# Refining a minibinder against a Kangiella protein

The starting design is a helical minibinder of 92 residues with no clearly defined placement on its target, a carboxymuconolactone decarboxylase family protein from Kangiella. All structures and binding effects here are computed, and none has been tested experimentally.

Target sequence: MSLFESHTVDSAPEGSKEILEGAQKQLGFLPNLYANLAEAPQTLKAYMQLSDLMENSSFSAEEQEVIFLTASVENGCEFCVAAHSVIAKKMVGVAEDIVNAIRDRDDTDSDKINALIRFTQGVIQDRGWVDEKAVKTFLEAGFTKQQVLEVVLGVAMKTISNYTNHITGTETNKEFQAEAWSKDS

Starting design: SDEFEEELREELREVLDAFMERIEEAGEELNDEEFQSAYKSFDRAIEEIAEDFIEEYGSEEAEEIAKKLAQEYMREFYRFMRKFFFAWLFKQ

Here is the predicted structure of the unmutated complex.
Amino acid sequence: MSLFESHTVDSAPEGSKEILEGAQKQLGFLPNLYANLAEAPQTLKAYMQLSDLMENSSFSAEEQEVIFLTASVENGCEFCVAAHSVIAKKMVGVAEDIVNAIRDRDDTDSDKINALIRFTQGVIQDRGWVDEKAVKTFLEAGFTKQQVLEVVLGVAMKTISNYTNHITGTETNKEFQAEAWSKDS
Amino acid sequence: SDEFEEELREELREVLDAFMERIEEAGEELNDEEFQSAYKSFDRAIEEIAEDFIEEYGSEEAEEIAKKLAQEYMREFYRFMRKFFFAWLFKQ
């Protein structure tokens, strides 16, 4: 039993209503994450704005999903791992073996994708205290200094969603259950 | 120049509109493979237009414009596809 209400457009605080209406029209349903975020209109707004900024980043859609999935596995967010697995596999077309490797904390066959995974993990694990060697390794894999900081943007975005889901006990929408995932200790 | 940029925008917009119309007409009949194919086909079409533009004009300016606009139209198609993707997913 969660202490937090899973809002509808009607029950949501006034500052969240327009955002929820827009998301529902754009997606065709209201994700449970957004229903829970709606309790804090500014947090919901921040998440939506960061999502838009990540979409406009210099990363491809595939690279964006790699960052989101990696961060969500690292933070142990069952909702977001399921959601991003569906999006990555079914909408974006990320290879299933890449998605499954990230979910299982394995290497992929791509050195460049592995470098992105490892750098994202390092940013989260060390709370930004990555060393110069880690940055150089990421750059040598073919990424840019702009992308170093865009990983930080993606991590910030997923911190909002992953932590909200932990605190509010967000249930994974049935639409994502095909890719259900359980964190391991 | 701005005229090259506007010419490229018109080509990309025509392709975007054609793909969106096809998806709207297919509606509820799209399956997983058709959905992924549409996204990949759009991505390939945008890349081909961008590459042809870069080859035709052959400058760093042309390359920068092509990259910027390809990303812009990919984002617009992606947002369009999200609604149809999730609506389709609910019916499975």
């Amino acid at each position: 039993m969660s202490l937090f209400e899973s809002h509808t457009v009607d029950s949501a605080p006034e500052g969240s209503k327009e955002i929820l209406e827009g998301a529902q029209k754009q997606l065709g349903f209201l994700p449970n994450l957004y229903a829970n975020l709606a309790e804090a209109p500014q947090t919901l707004k921040a998440y939506m704005q960061l999502s838009d900024l990540m979409e406009n980043s210099s990363f491809s859609a595939e690279e964006q999903e790699v960052i989101f999935l990696t961060a969500s596995v690292e933070n142990g967010c069952e909702f977001c791992v399921a959601a991003h697995s569906v999006i990555a596999k079914k909408m974006v077309g990320v290879a299933e073996d890449i998605v499954n490797a990230i979910r299982d904390r394995d290497d992929t066959d791509s050195d460049k994708i592995n470098a992105l995974i490892r750098f994202t993990q390092g940013v989260i694990q060390d709370r930004g205290w990555v060393d110069e060697k880690a940055v150089k390794t990421f750059l040598e894999a073919g990424f840019t200094k702009q992308q170093v900081l865009e990983v930080v943007l993606g991590v910030a975005m997923k911190t909002i969603s992953n932590y909200t889901n932990h605190i509010t006990g967000t249930e994974t929408n049935k639409e994502f259950q095909a890719e259900a995932w359980s964190k391991d200790s | 120049s701005d005229e090259f940029e506007e010419e490229l925008r018109e080509e990309l917009r025509e392709v975007l509109d054609a793909f969106m119309e096809r998806i709207e007409e297919a509606g509820e009949e799209l399956n997983d493979e058709e959905f992924q194919s549409a996204y990949k086909s759009f991505d390939r079409a945008i890349e081909e237009i961008a590459e042809d533009f870069i080859e035709e004009y052959g400058s760093e300016e042309a390359e920068e414009i092509a990259k910027k606009l390809a990303q812009e139209y990919m984002r617009e198609f992606y947002r369009f596809m999200r609604k149809f993707f999730f609506a389709w997913l609910f019916k499975q």

Each mutant is made from the working design, meaning the best so far. Replacements are always in the binder.

## Helix 2 and the tip of helix 3

The first mutant combines Phe35Trp + Phe90Tyr, at positions with no reliable contacts to begin with. The pair likely favors complex formation and is kept. The binder now takes a defined position, with Trp35 grazing target Lys90 and Met91, and Tyr90 resting against target Phe29 and Glu175. A ring with a polar tip may suit that mixed surface, though neither replacement can be credited alone.

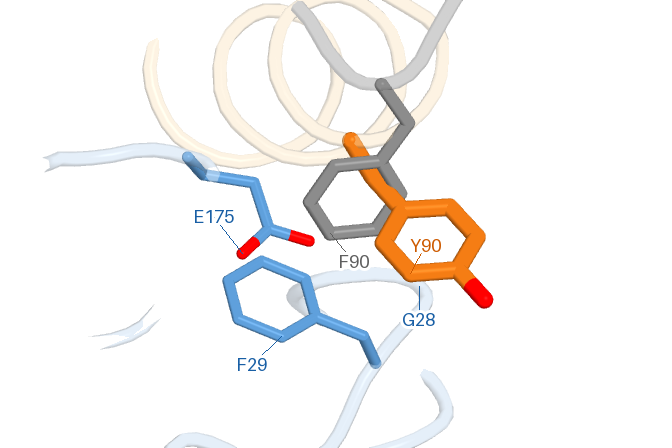
Phe90Tyr near target Gly28, Phe29 and Glu175, with the old side chain gray, the new one orange and target residues blue. The close-ups each come from a single predicted structure, whose polar contacts are dashed; the text counts only contacts that most of the models share.

Tyr39Phe removes the hydroxyl from a ring touching target Ala61 and Val92. Relative to the working design, it seems to disfavor complex formation, so Tyr39 stays. The binder's placement becomes uncertain again, suggesting that the hydroxyl helps, although no specific contact explains how.

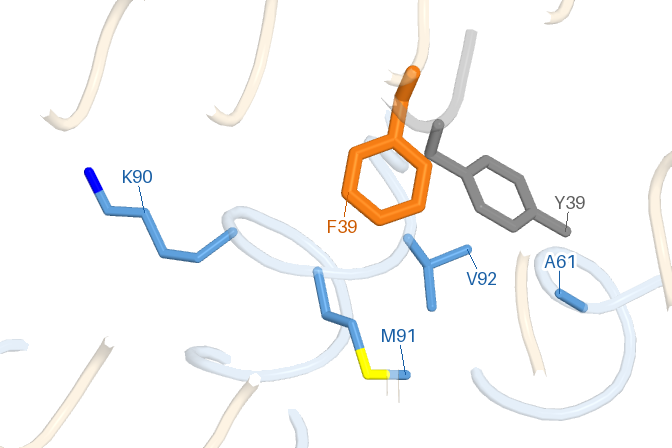
Tyr39Phe beside target Ala61, Lys90, Met91 and Val92.

Gln36Thr shortens a residue that touches target Lys90 and hydrogen-bonds to the backbone of target Lys89. Predicted binding is stronger, and Thr36 is kept. It still meets Lys90 but lacks the hydrogen bond, so a compact side chain may matter more here than that bond.

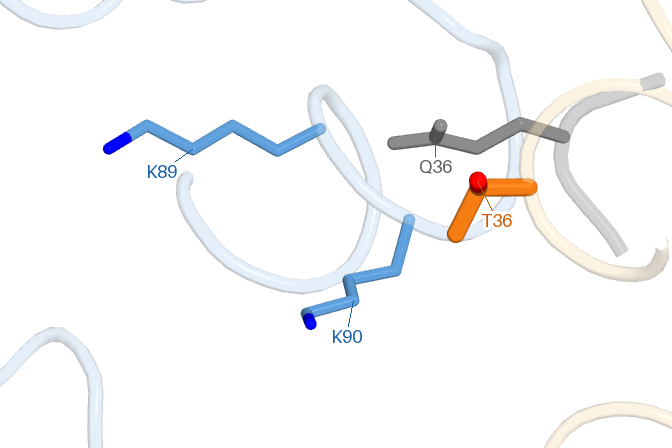
Gln36Thr next to target Lys89 and Lys90.

## The center, around target Glu55 and Met91

Asp32Glu + Tyr78Asn + Arg82Glu alters both contacting helices. Asp32 and Arg82 form salt bridges with target Lys90 and Glu55 respectively, while Tyr78 lies against target Glu55, Ala61 and Met91. The predicted effect on binding is negative, and the mutant is dropped. Glu32 and Asn78 make no lasting contact, while Glu82 hydrogen-bonds to target Gln26 and touches Leu27 and Met91. Losing the bridges and the ring probably outweighs the new contacts.

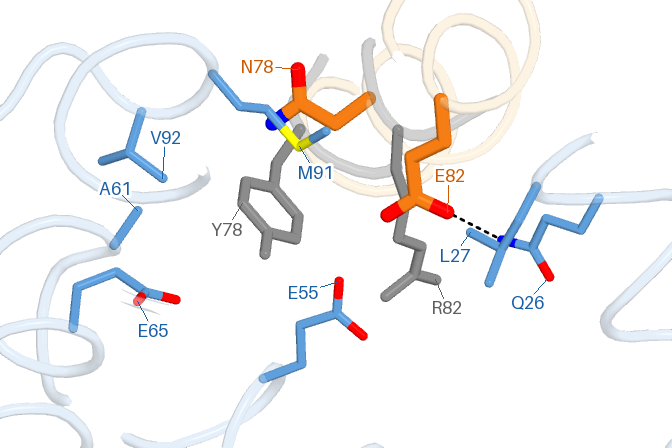
Arg82Glu and Tyr78Asn among target Gln26, Leu27, Glu55, Ala61 and Met91.

Arg82Met + Phe86Lys changes the partner of target Glu55 and a ring nestled among target Leu27, Phe29, Ile87 and Phe176. The modeled grip is greatly loosened, and neither replacement is kept. No dependable arrangement emerges, plausibly because a salt bridge disappears while a charge enters a hydrophobic pocket.

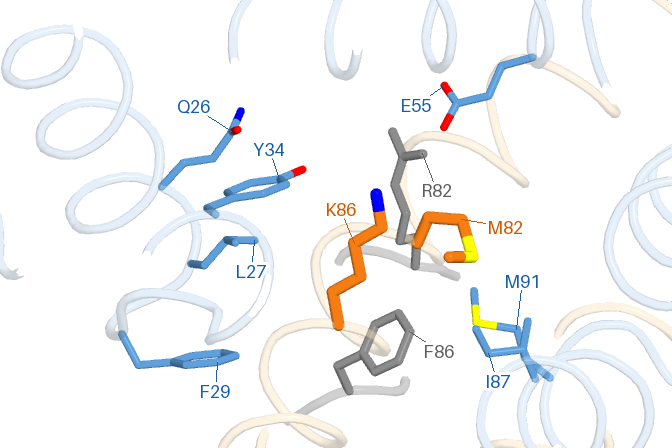
Phe86Lys and Arg82Met with target Leu27, Phe29, Glu55, Ile87 and Met91.

Arg82Lys retains the positive charge of a residue that pairs with target Glu55 and touches Met91. It likely favors complex formation and joins the working design. Lys82 preserves both interactions, and binder Tyr90 now reaches target Gly28. The shorter side chain may fit more easily, though its contacts do not explain the gain.

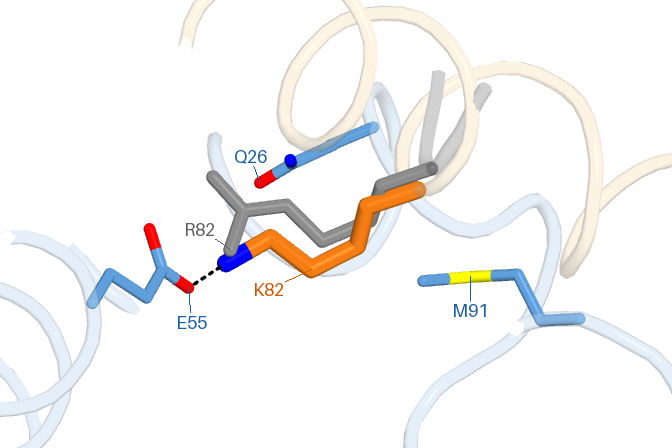
Arg82Lys near target Gln26, Glu55 and Met91.

## The patch around target Lys90 and Val92

Tyr39Asn puts a small amide in place of the ring against target Ala61 and Val92. Compared with the working design, it seems to disfavor complex formation strongly and is discarded. Asn39 hydrogen-bonds to the backbone of target Met91, but the ring's contacts vanish, as does binder Asp32's salt bridge. A polar bond apparently cannot substitute for this nonpolar packing.

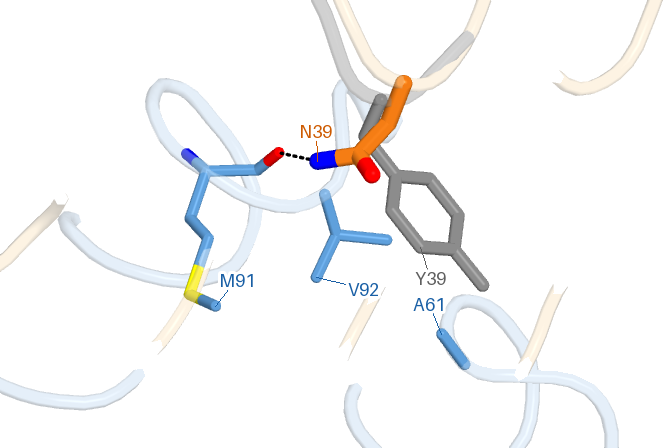
Tyr39Asn beside target Ala61, Met91 and Val92.

Tyr39Phe returns, now alongside Thr36 and Lys82, with the tyrosine still touching target Ala61 and Val92. Computed binding is weaker, so tyrosine remains. Phenylalanine holds the same contacts, while binder Tyr90 loses target Gly28. The milder loss than with asparagine suggests that the ring does much of the work.

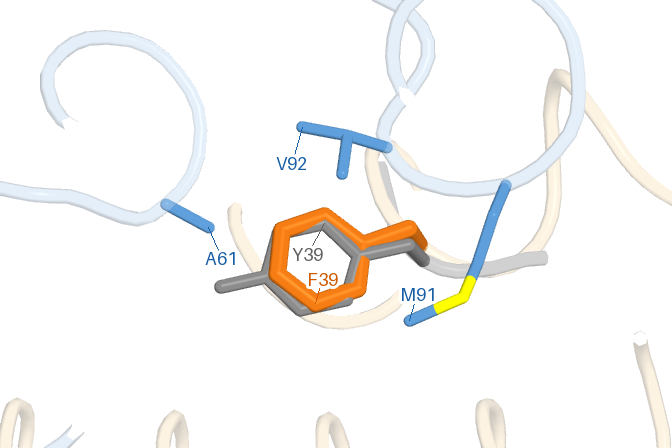
Tyr39Phe with target Ala61, Met91 and Val92.

Asp32Ser + Phe85Leu replaces the acid paired with target Lys90 and a ring covering target Val86, Lys90 and Met91. The expected effect on binding is strongly negative, and both are rejected. The binder no longer settles in a clear position, perhaps through loss of the charge, the ring or both.

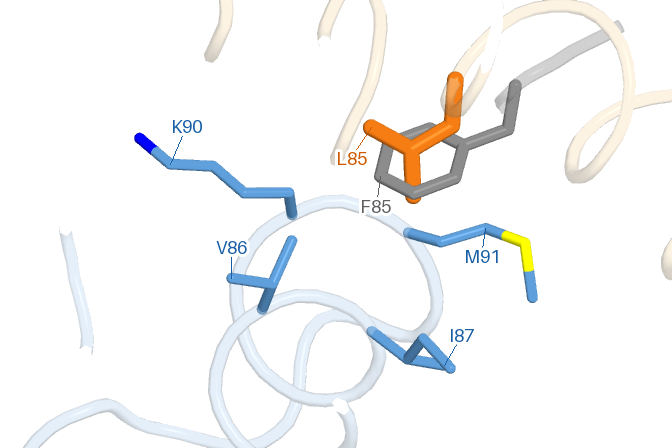
Phe85Leu facing target Val86, Ile87, Lys90 and Met91.

## Helix 3 along target Glu55 and Asn56

Lys82Ile puts a branched hydrocarbon where lysine meets target Glu55 and Met91. The predicted grip is much loosened, and Lys82 stays. Isoleucine still touches Met91 but cannot form the salt bridge, which points to the value of a positive charge here.

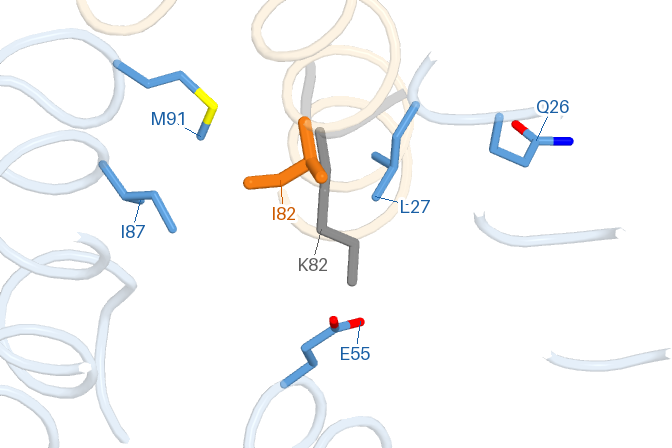
Lys82Ile among target Gln26, Leu27, Glu55, Ile87 and Met91.

In Glu24Arg + Tyr39Phe + Arg75Val, the original Glu24 has no persistent partner, Tyr39 touches target Ala61 and Val92, and Arg75 touches target Asn56. The combination likely leaves complex formation about unchanged and is not adopted. Arg24 remains unengaged, and the other two preserve their contacts. Something may offset the earlier cost of Phe39, possibly a new hydrogen bond from binder Gln71 to the backbone of target Ser57.

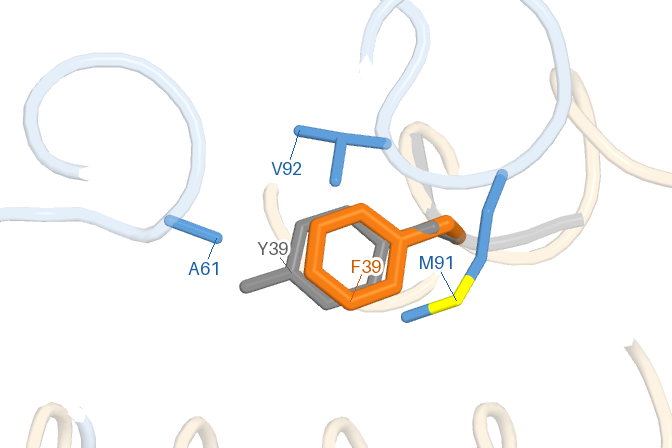
Tyr39Phe near target Ala61, Met91 and Val92.

Tyr39Ile + Lys82Tyr + Ala87Phe changes the ring on target Ala61 and Val92, the partner of target Glu55, and an alanine bonded backbone to backbone with target Leu27. Against the working design, it seems to disfavor complex formation sharply and is set aside. Its placement is unresolved. Losing the ring and the charge could account for this, leaving the role of Phe87 unknown.

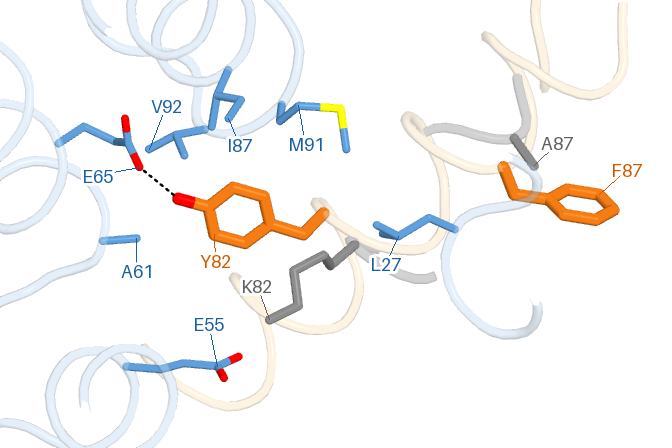
Lys82Tyr and Ala87Phe with target Leu27, Glu55, Ile87 and Met91.

Asn31Ser + Ala38Thr + Lys82Leu replaces two residues lacking stable target contacts, plus the lysine at target Glu55 and Met91. Modeled binding is far weaker, and the working design stands. No convincing complex appears. As with isoleucine, the missing charge at position 82 is a likely cause, though it is not isolated here.

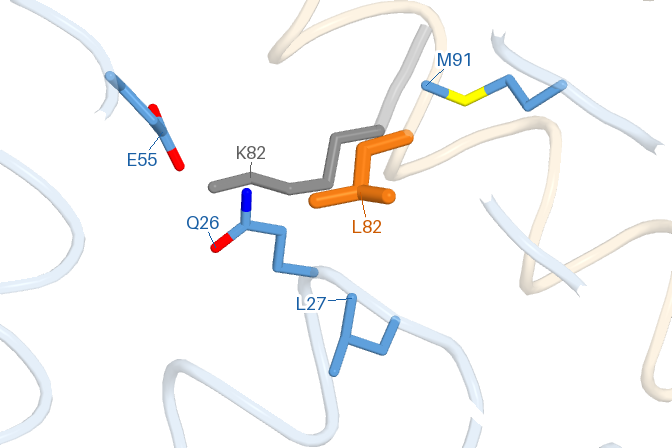
Lys82Leu near target Gln26, Leu27, Glu55 and Met91.

Arg75Ile removes the charge from a residue leaning on target Asn56. The predicted effect on binding is roughly neutral, so Arg75 is retained. Isoleucine keeps that contact, suggesting that this charge is dispensable. Binder Gln71 gains a hydrogen bond to target Ser57, while binder Arg79 loses one to Asn56.

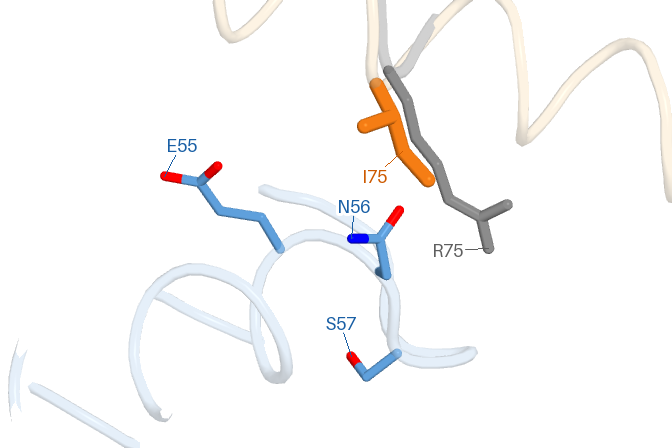
Arg75Ile alongside target Glu55, Asn56 and Ser57.

## The interface edges and the helix bearing target Lys90

Gln71Lys + Ala87Gln + Tyr90Ala replaces an unengaged glutamine, the alanine bonded to target Leu27, and the ring on target Gly28, Phe29 and Glu175. The computed grip is tightened, and all three carry forward. Lys71 hydrogen-bonds to the target backbone at Ser57, and Gln87 does so at Lys25 and Gln26 while retaining the Leu27 bond. Ala90 still meets Gly28 and Phe29. The added bonds may compensate for the lost ring, but the individual contributions are unknown.

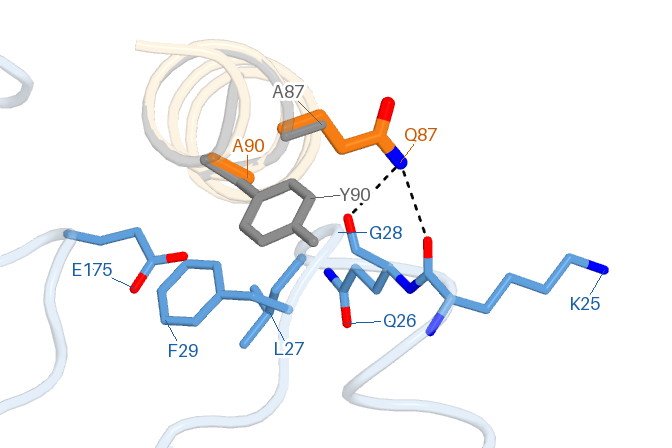
Tyr90Ala and Ala87Gln along target Lys25 through Phe29 and Glu175.

Phe85Val shrinks the side chain spanning target Val86, Lys90 and Met91. It likely disfavors complex formation severely and is dropped. Valine reaches only Met91, so this patch appears to need a broad side chain, consistent with the mutant containing Leu85.

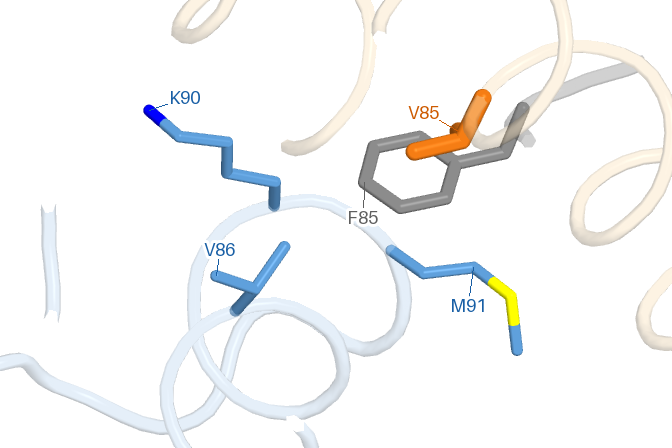
Phe85Val facing target Val86, Lys90 and Met91.

Asp32Pro replaces the salt-bridge partner of target Lys90. Relative to the working design, it seems to disfavor complex formation, and Asp32 stays. Proline touches Lys90 without balancing its charge, and binder Lys71 loses its bond to target Ser57. Either loss could contribute.

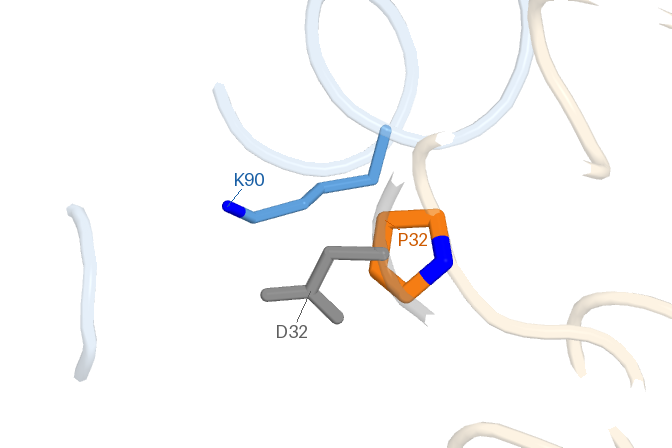
Asp32Pro beside target Lys90.

In Thr36Ser + Arg75Thr + Lys83Gln, the original Thr36 shares a backbone hydrogen bond with target Lys90, Arg75 hydrogen-bonds to target Asn56, and Lys83 touches target Gln26. Predicted binding is stronger, and the set is kept. Ser36 retains its bond and also nestles against Lys90, Thr75 only brushes target Glu55 and Asn56, and Gln83 still meets Gln26. Binder Lys71 gains contact with Asn56 and a bond to the Glu55 backbone, perhaps using room freed at position 75, though no replacement is tested alone.

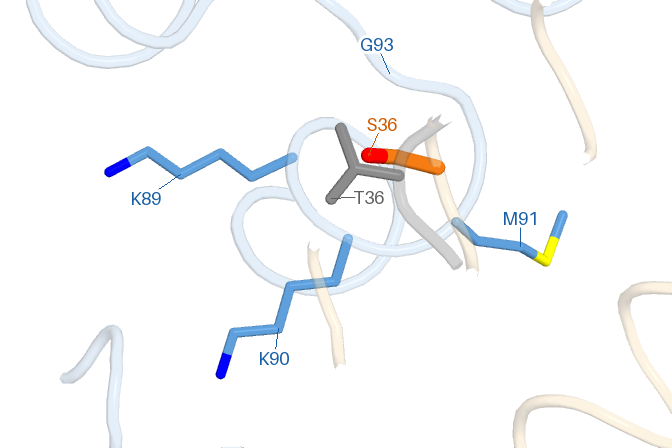
Thr36Ser near target Lys89, Lys90, Met91 and Gly93.

## The whole interface

This last mutant is the best overall, with a confidently modeled interface and far better predicted binding than the start. It carries Phe35Trp + Gln36Ser + Gln71Lys + Arg75Thr + Arg82Lys + Lys83Gln + Ala87Gln + Phe90Ala.

Final design: SDEFEEELREELREVLDAFMERIEEAGEELNDEEWSSAYKSFDRAIEEIAEDFIEEYGSEEAEEIAKKLAKEYMTEFYRFMKQFFFQWLAKQ

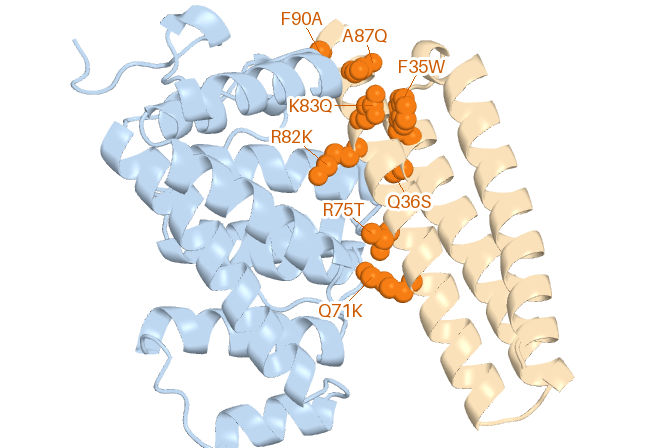
The final complex, with the target pale blue, the binder pale orange and side chains that differ from the start as orange spheres.

The predictions favor an aromatic center on the binder: Tyr39 against target Ala61 and Val92, Tyr78 and Phe85 around target Met91, and Phe86 among target Leu27, Phe29, Ile87 and Phe176. Single replacements support Tyr39 and Phe85, while the evidence for the other rings comes from combinations.

Around that center, they favor complementary charges, with binder Lys82 and Arg79 at target Glu55 and binder Asp32 at target Lys90. A small polar residue suits position 36, and long hydrogen-bond donors at 71 and 87 can reach the target's backbone. Binder positions 75 and 90 appear more tolerant. The changes to avoid are shrinking the central rings, putting a charge in the pocket that holds Phe86, and giving up the salt bridges at 32 and especially 82.